A binding site built largely from β-strands poses a mixed chemical problem. Greasy side chains, charged groups and backbone amides lie close together, and a partner must cover the greasy ones while repaying any polar group it cuts off from water. The target here is a Saposin B-type domain-containing protein from Chitinophaga, possibly just one domain of it, and the binder is a nanobody.

Target sequence: MEITFHILLHLKTMDGHENFGKFCMGHDREAAESIFHQLKGNSNVTDQCGLCLEFIEMHDNLPYNIRLMSCTLDQLAENVKIITKETFKRFAV

Starting nanobody: DVQLQESGGGLVQAGGSLRLSCAASGSTLSSYARGWWRQAPGKEREFVARIIGERFTRLADSVKGRFTISIDSAENTLALQMNRLKPEDTAVYYCFANEDQAYWGQGTQVTVSS

Folding the sequences together gives this model.
């Protein structure tokens, strides 16, 4: 069984929320969850939110667990920096 | 326990419409995320549509503009309205619900003839 973690970026449109970005977080649950817990935003997501991050655990390319966080544009910029920095730290080792 | 049961599949001609339903039983708790995935013969199961709550929706690019996902929260049912069906939509369609873990239905066959 292959377990993978992803963070998807969604933007509100007239037809719902559209995916506009995806980070592959690897296979290590503790590492992926540690990064997601560092991200800035609000776990109370409503349909009025313009920007959302989706943390998804996949088992054999099927969703197993999904969590959402809403954020502002400034928080999104910070979150992308956090994800990128933490990812390169783990790869460089 | 959450049990998911799909209905509404069948044979339809290209350009036609079908409406799939998914009922949850054995629990009255609302699932956090619900959706539809499909699997064509010889292929991996692929994402079709998802809804979180009643309005946070996402559709696969291949079905945008043709499929609509909705929830009737009073009856705790998930629906997938499929319009302008194409032969490539032929697949087993699986209902999905996420609470503390993933729950999947048994699947319903949709066959679109040309």
């Amino acid at each position: 069984m292959e377990i993978t973690f992803h963070i998807l970026l969604h933007l509100k449109t007239m037809d719902g929320h559209e995916n506009f970005g995806k980070f592959c977080m690897g296979h290590d649950r503790e590492a992926a969850e540690s990064i997601f817990h560092q991200l800035k935003g609000n776990s109370n997501v409503t349909d009025q939110c313009g920007l959302c991050l989706e943390f998804i655990e996949m088992h054999d390319n099927l969703p197993y667990n999904i969590r959402l966080m809403s954020c502002t544009l400034d928080q999104l910029a910070e979150n992308v920096k956090i994800i990128t920095k933490e990812t390169f730290k783990r790869f460089a080792v | 326990d959450v049990q998911l049961q799909e209905s509404g599949g069948g044979l339809v001609q290209a350009g036609g419409s079908l409406r799939l339903s998914c009922a949850a039983s054995g629990s009255t708790l609302s699932s956090y995320a619900r959706g539809w995935w499909r699997q064509a013969p010889g292929k991996e199961r692929e994402f079709v549509a998802r809804i979180i709550g009643e309005r946070f929706t996402r559709l696969a690019d291949s079905v945008k503009g043709r499929f609509t996902i909705s929830i009737d929260s009073a009856e705790n049912t998930l629906a997938l309205q499929m319009n302008r069906l194409k032969p490539e939509d032929t697949a087993v369609y699986y209902c999905f619900a996420n609470e503390d873990q993933a729950y999947w239905g048994q699947g319903t066959q949709v066959t679109v003839s040309s």

All structures and outcomes here are computed predictions, and no affinity has been measured. Residues are numbered sequentially along each chain, without an antibody numbering scheme. Each candidate carries substitutions in the nanobody and is compared with the incumbent, the best design so far. The first incumbent is the starting nanobody, which has no reliable modelled position on the target.

Problem. Is it correct to say that F96R, in CDR3, outperforms the incumbent in predicted binding?

Solution. Incorrect; it is predicted to underperform. An aromatic ring gives way to a flexible, positive side chain that is costly to bury. Neither design docks reliably, so no particular contact can be blamed.

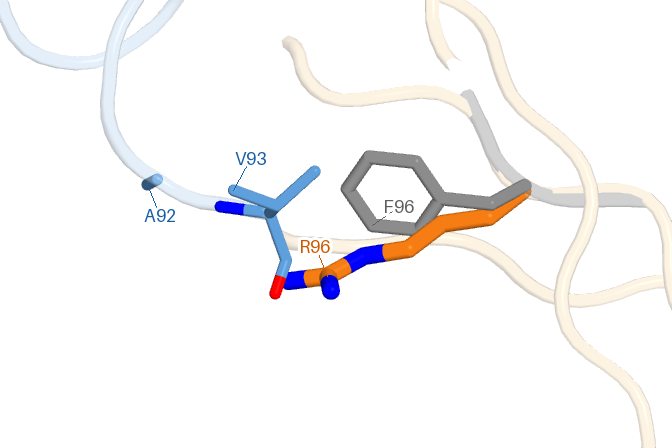
F96R near target A92 and V93, with the old binder laid onto the new pose, the old side chain gray, the new one orange and target residues blue. In every panel, a dashed line is a polar contact in that particular model; some don't hold up in repeat predictions, and the text doesn't count them.

Problem. Would R50G with F56Y, both in CDR2, disrupt predicted binding?

Solution. Yes, the prediction worsens. The pair removes a long, positive side chain and adds a hydroxyl to a ring. With the placement still uncertain, their effects cannot be separated.

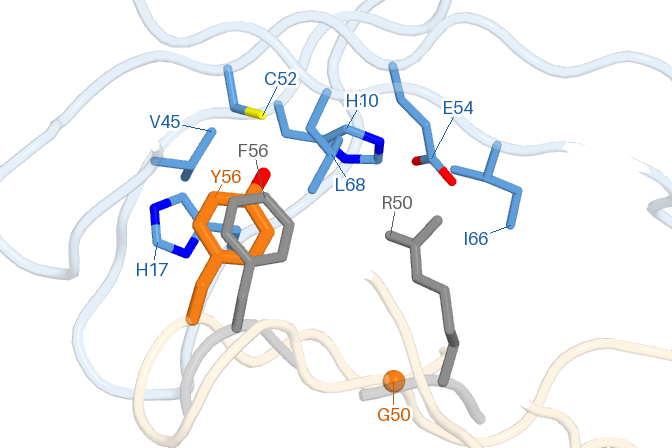
R50G and F56Y with target H10, H17, V45, C52, E54, I66 and L68.

Problem. Does the CDR3 candidate A102W bind more tightly than the incumbent in the model?

Solution. No, it is predicted to bind less tightly. Tryptophan offers far more surface than alanine but needs room for it. No dependable pose emerges to show whether crowding is the trouble.

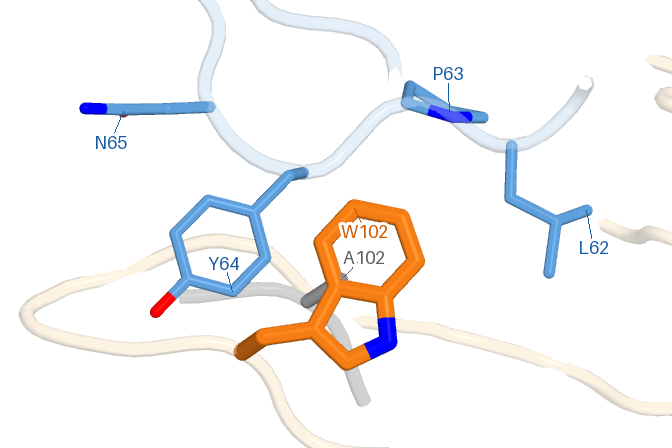
A102W with target L62, P63, Y64 and N65.

Problem. Is it correct to expect N98Y, in CDR3, to outperform the incumbent?

Solution. Incorrect; predicted binding is poorer. A small amide becomes a bulky phenol, but the docking remains too uncertain to explain the decline.

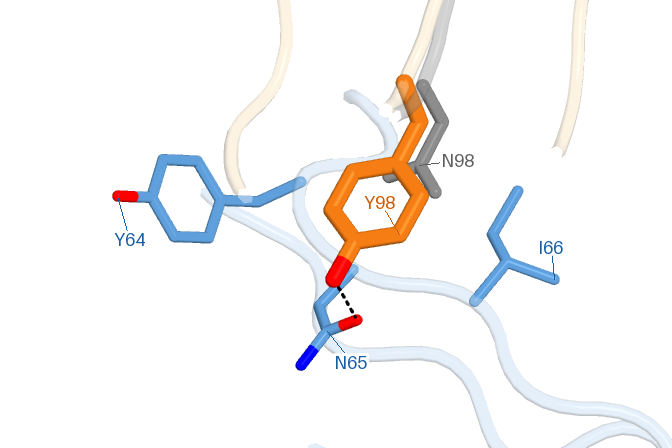
N98Y with target Y64, N65 and I66.

Problem. Would F56L with T57I, in CDR2, disrupt predicted binding?

Solution. No, it looks undisturbed. A ring and a hydroxyl-bearing side chain both turn aliphatic. A tie between two poorly placed designs says little about either position, and the starting nanobody stays.

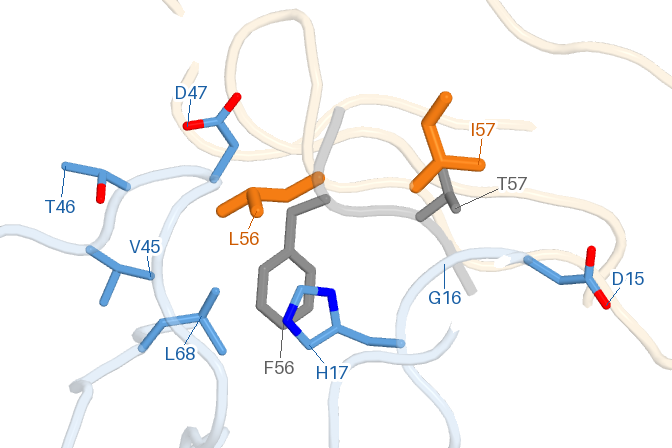
F56L and T57I with target D15, G16, H17, V45, T46, D47 and L68.

Problem. Is E99T, in CDR3, predicted to bind more tightly than the incumbent?

Solution. No, about as tightly. Removing this negative charge leaves the nanobody without a settled position, and the substitution is set aside.

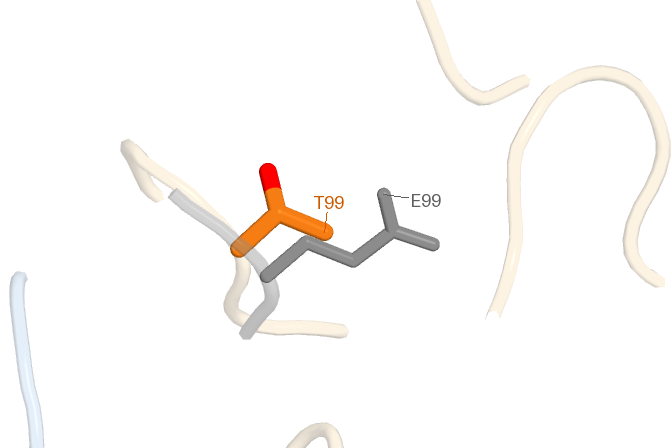
E99T, with no target residue close enough to be drawn.

Problem. Is it correct to say that R55G in CDR2 with D100G in CDR3 outperforms the incumbent?

Solution. Correct; it is predicted to do better and becomes the incumbent. A credible pose now appears, in which G55 grazes target D47 and G100 brushes target Y64 and N65. Such faint contacts hardly explain the gain. Glycine may instead let the loops adopt a fitting shape, or remove obstructive side chains, but neither substitution can be credited alone.

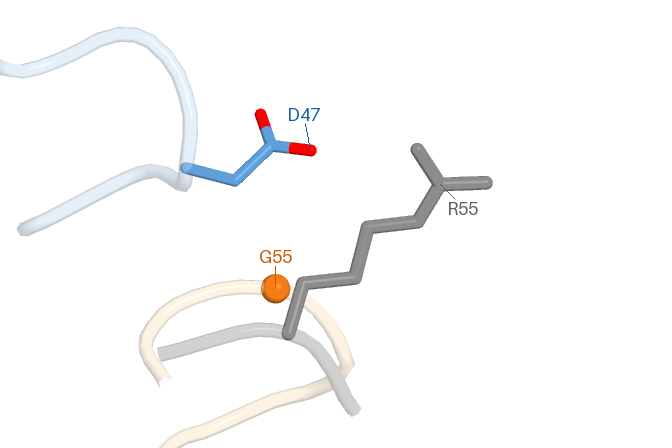
R55G with target D47.

Problem. Would L59N in CDR2 with N98V in CDR3 disrupt predicted binding?

Solution. No, it looks undisturbed, and the incumbent stays. Position 59 gives up a faint touch on target D15. V98 still rests against target N65 but cannot keep asparagine's hydrogen bonds to that residue and to the backbone of target I66. Binder F96 also leaves I66. The tie suggests that these polar bonds earn little more than they cost in lost hydration.

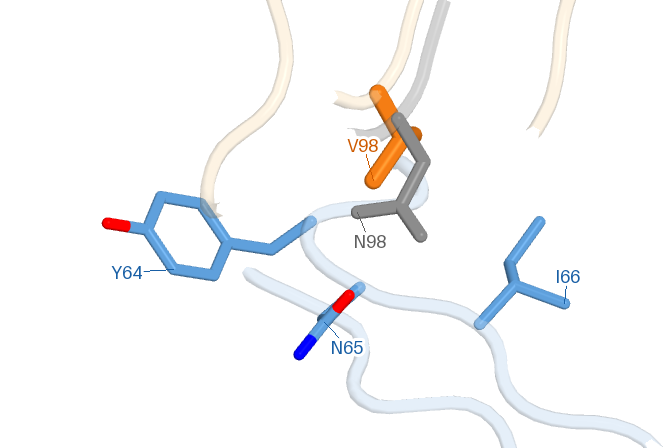
N98V with target Y64, N65 and I66.

Problem. Does F96Y with Q101E, both in CDR3, bind more tightly than the incumbent in the model?

Solution. No, it is predicted to bind less tightly. In the incumbent, F96 lies against target P63 and I66, and Q101 against target Y64; the candidate has no trustworthy pose. A hydroxyl in a nonpolar patch or a new charge beside a ring could be responsible.

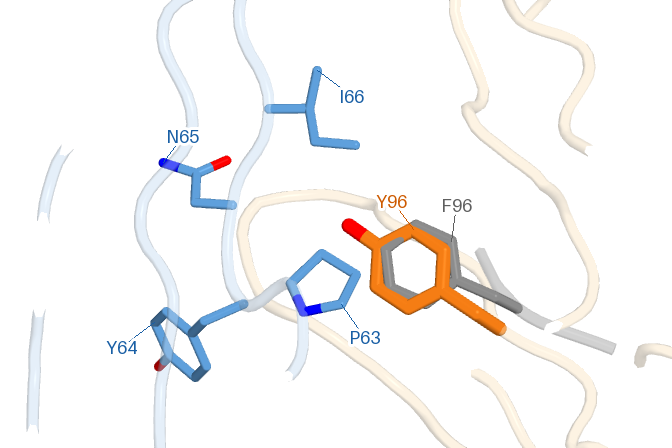
F96Y with target P63, Y64, N65 and I66.

Problem. Is it correct to expect I52M with L59H, in CDR2, to outperform the incumbent?

Solution. Incorrect; predicted performance is on par, and neither is kept. Methionine covers target L68 as isoleucine does, suggesting that either greasy side chain serves. H59 loses leucine's slight contact with target D15. In the framework, binder W104 leaves target L62, and binder D61 nears the like charge of target E18.

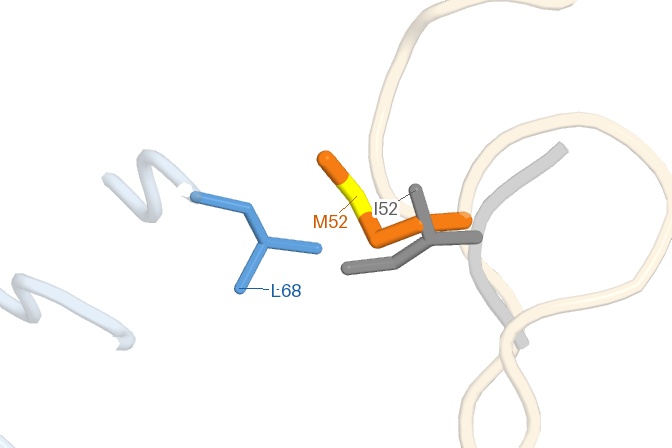
I52M with target L68.

Problem. Would G55K with L59N, in CDR2, disrupt predicted binding?

Solution. No, it looks undisturbed. Where glycine only grazes target D47, lysine lies against it and forms a salt bridge. Meanwhile N59 has no lasting contact, and binder W37 and W104 lose target L62. The bridge may be offset by those losses or weakened by surrounding water. The incumbent stays, though position 55 evidently can accommodate a long side chain.

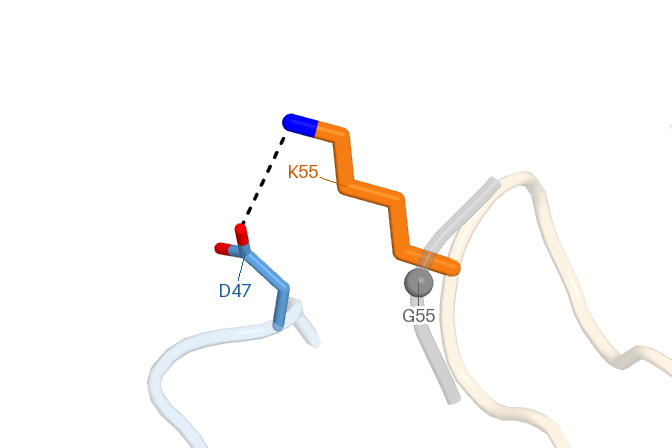
G55K with target D47.

Problem. Is T28I in CDR1 with R58T in CDR2 predicted to bind more tightly than the incumbent?

Solution. Yes, more tightly, and both are carried forward. Position 28 has no persistent target contact either way. Position 58 shifts from arginine against target H10 to threonine against target H17. Packing is lost between binder A33 and target I66, binder W37 and target L62, and binder N98 and target N65. A neutral residue may suit the histidines better than arginine does, but the contacts do not establish this, and T28I may contribute.

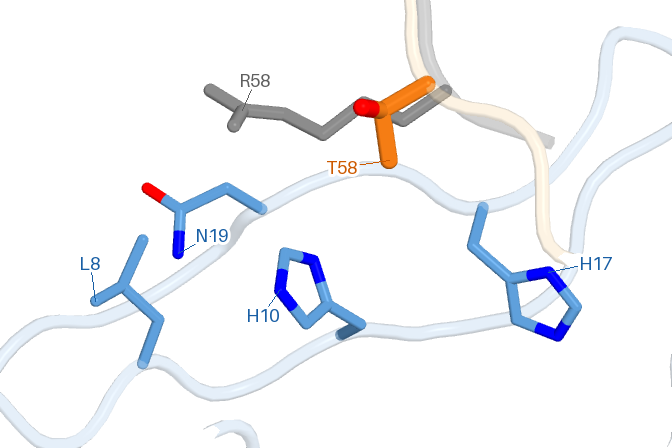
R58T with target L8, H10, H17 and N19.

Problem. Is it correct to say that R50V with G55S, in CDR2, outperforms the incumbent?

Solution. Incorrect; it is predicted to underperform by a wide margin, and the pose becomes unreliable. Valine cannot reproduce the salt bridge from R50 to target E54, while serine restricts the backbone at position 55, beside target D47. Since lysine is tolerated at 55, and the earlier candidate lacking R50 also declines, the arginine is the likelier cause, although neither candidate isolates it.

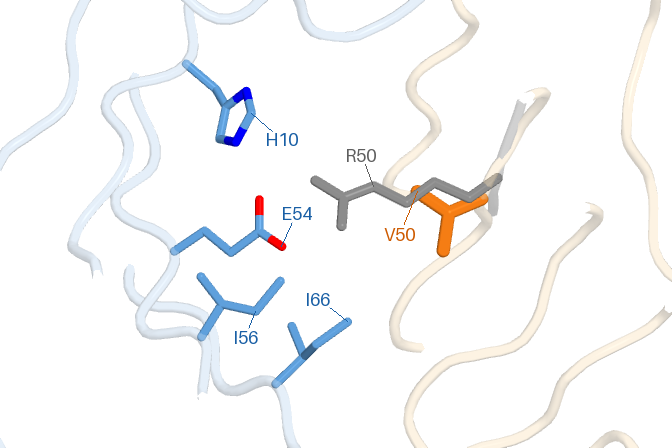
R50V with target H10, E54, I56 and I66.

Problem. Would T58Q, in CDR2, disrupt predicted binding?

Solution. No, it greatly enhances it, and this candidate becomes the incumbent. Threonine simply leans on target H17, whereas glutamine hydrogen-bonds to target H10 and to the backbone of H17. Binder N98 also gains a hydrogen bond to the backbone of target I66. This gain belongs to a lone substitution. Glutamine probably succeeds because it reaches farther than threonine and, unlike arginine, offers an uncharged group that both donates and accepts hydrogen bonds.

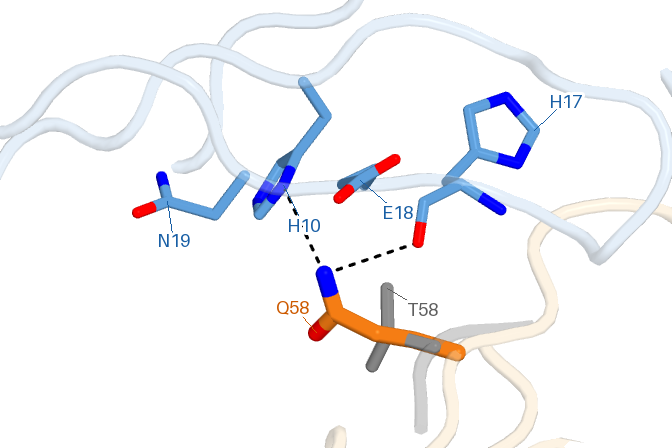
T58Q with target H10, H17, E18 and N19.

Problem. Does Q101S, in CDR3, bind more tightly than the incumbent in the model?

Solution. No, predicted binding is about as tight, so glutamine stays. Serine sits against target Y64 too, suggesting that this contact does not need a long side chain.

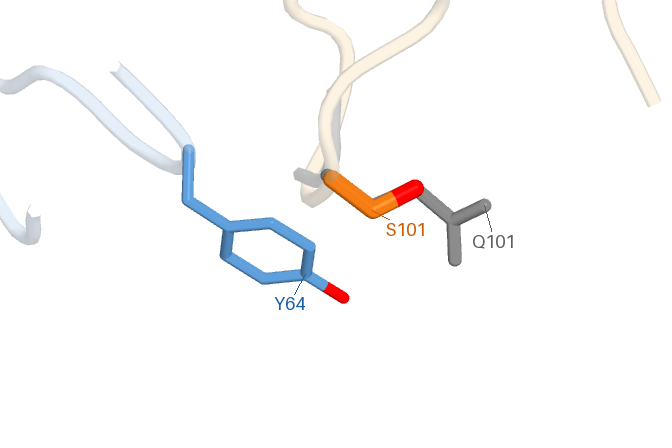
Q101S with target Y64.

Problem. Is it correct to expect S31N with A33P, in CDR1, to outperform the incumbent?

Solution. Incorrect; predicted performance is on par, and neither is adopted. Position 31 stays clear of the target. Proline presses against target I66, which alanine only skims, but binder Y32 loses its own packing there and its hydrogen bond to the backbone of target L68. One contact seems to be traded for others.

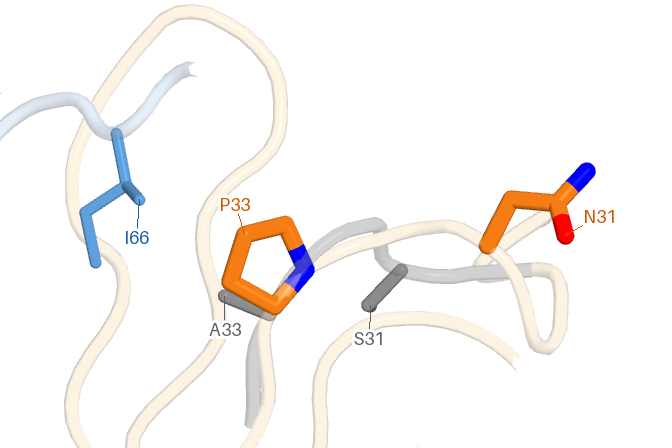
S31N and A33P with target I66.

Problem. Would Y32H in CDR1 with F96M in CDR3 disrupt predicted binding?

Solution. Yes, severely. Y32 lies across target I66 and R67 and bonds to the L68 backbone, whereas histidine only brushes I66 and L68. Methionine likewise makes just glancing contact with target P63 and I66, which F96 covers. Binder F56 shifts from target L68 to V45, binder N98 trades its hydrogen bond with target N65 for packing on I66, and binder E54 meets target T46. Even the easing of the repulsion between binder D61 and target E18 does not compensate. Losing both large rings plausibly unseats the interface, though their shares are unknown.

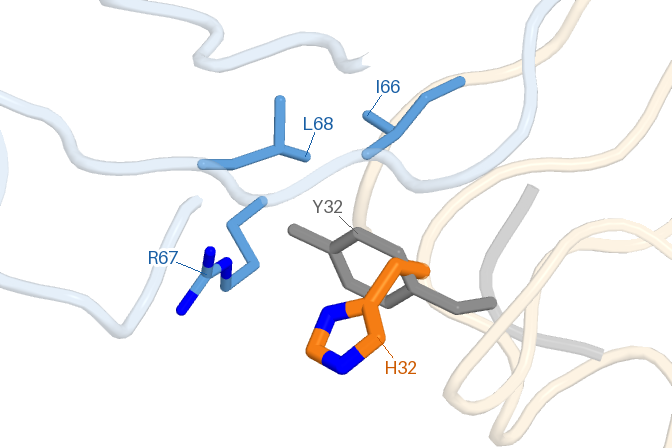
Y32H with target I66, R67 and L68.

Problem. Is S31N in CDR1 with Q101S in CDR3 predicted to bind more tightly than the incumbent?

Solution. No, about as tightly. N31, like serine, makes no steady contact, and S101 keeps glutamine's contact with target Y64. Both positions appear permissive, and the incumbent stands.

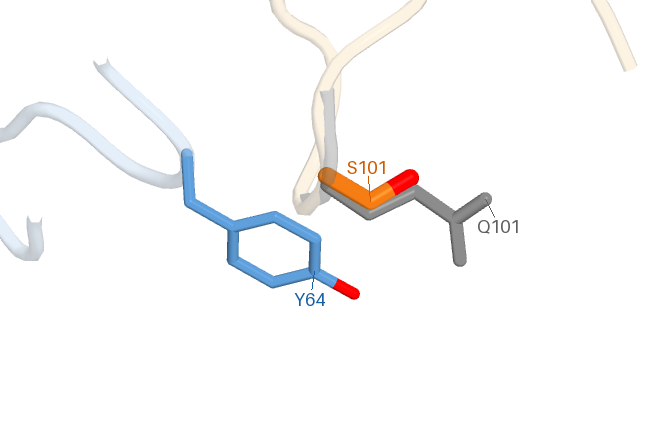
Q101S with target Y64.

The best design overall carries T28I, R55G, R58Q (reached through threonine) and D100G. Its modelled interface is confident, and its predicted binding is far better than that of the starting nanobody.

Final nanobody: DVQLQESGGGLVQAGGSLRLSCAASGSILSSYARGWWRQAPGKEREFVARIIGEGFTQLADSVKGRFTISIDSAENTLALQMNRLKPEDTAVYYCFANEGQAYWGQGTQVTVSS

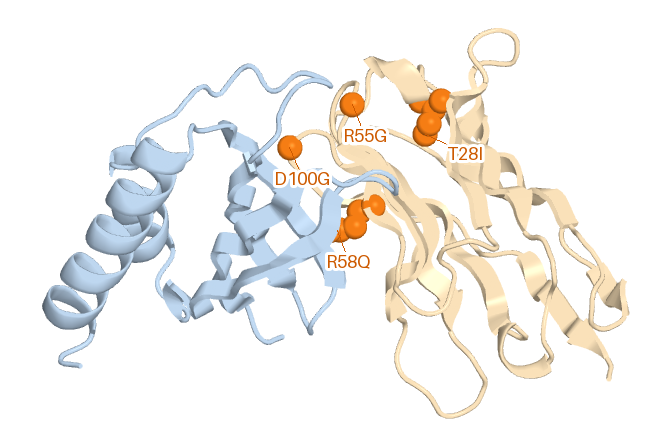
The whole final complex, with the target pale blue, the binder pale orange and the side chains that differ from the start as orange spheres.

The predictions favor broad nonpolar cover for the target strand from L62 to L68. Binder Y32 and F96 supply rings around target I66, binder I52 and F56 cover target L68, and framework W37, R45 and W104 meet target L62 and P63. Methionine appears acceptable at binder position 52. Along the same strand, binder N98 and A102 hydrogen-bond to the backbone, and replacing either with a large aromatic is disfavored, at least in the starting design.

Near target H10 and H17, the clearest preference is for a long, neutral amide at binder position 58, alongside the ring of F56 and a backbone pairing from T57. The modelled interface also answers target E54 with binder R50 and target E18 with binder K64, although binder D61 remains uncomfortably near E18. Glycines at binder positions 55 and 100 are favored as a pair, while positions 31 and 59 tolerate the changes tried and 101 accepts serine.

The predictions offer no clear reward for adding a salt bridge to target D47. They argue against giving up R50 or replacing F96, with or without Y32, bearing in mind that most of those losses come from paired substitutions.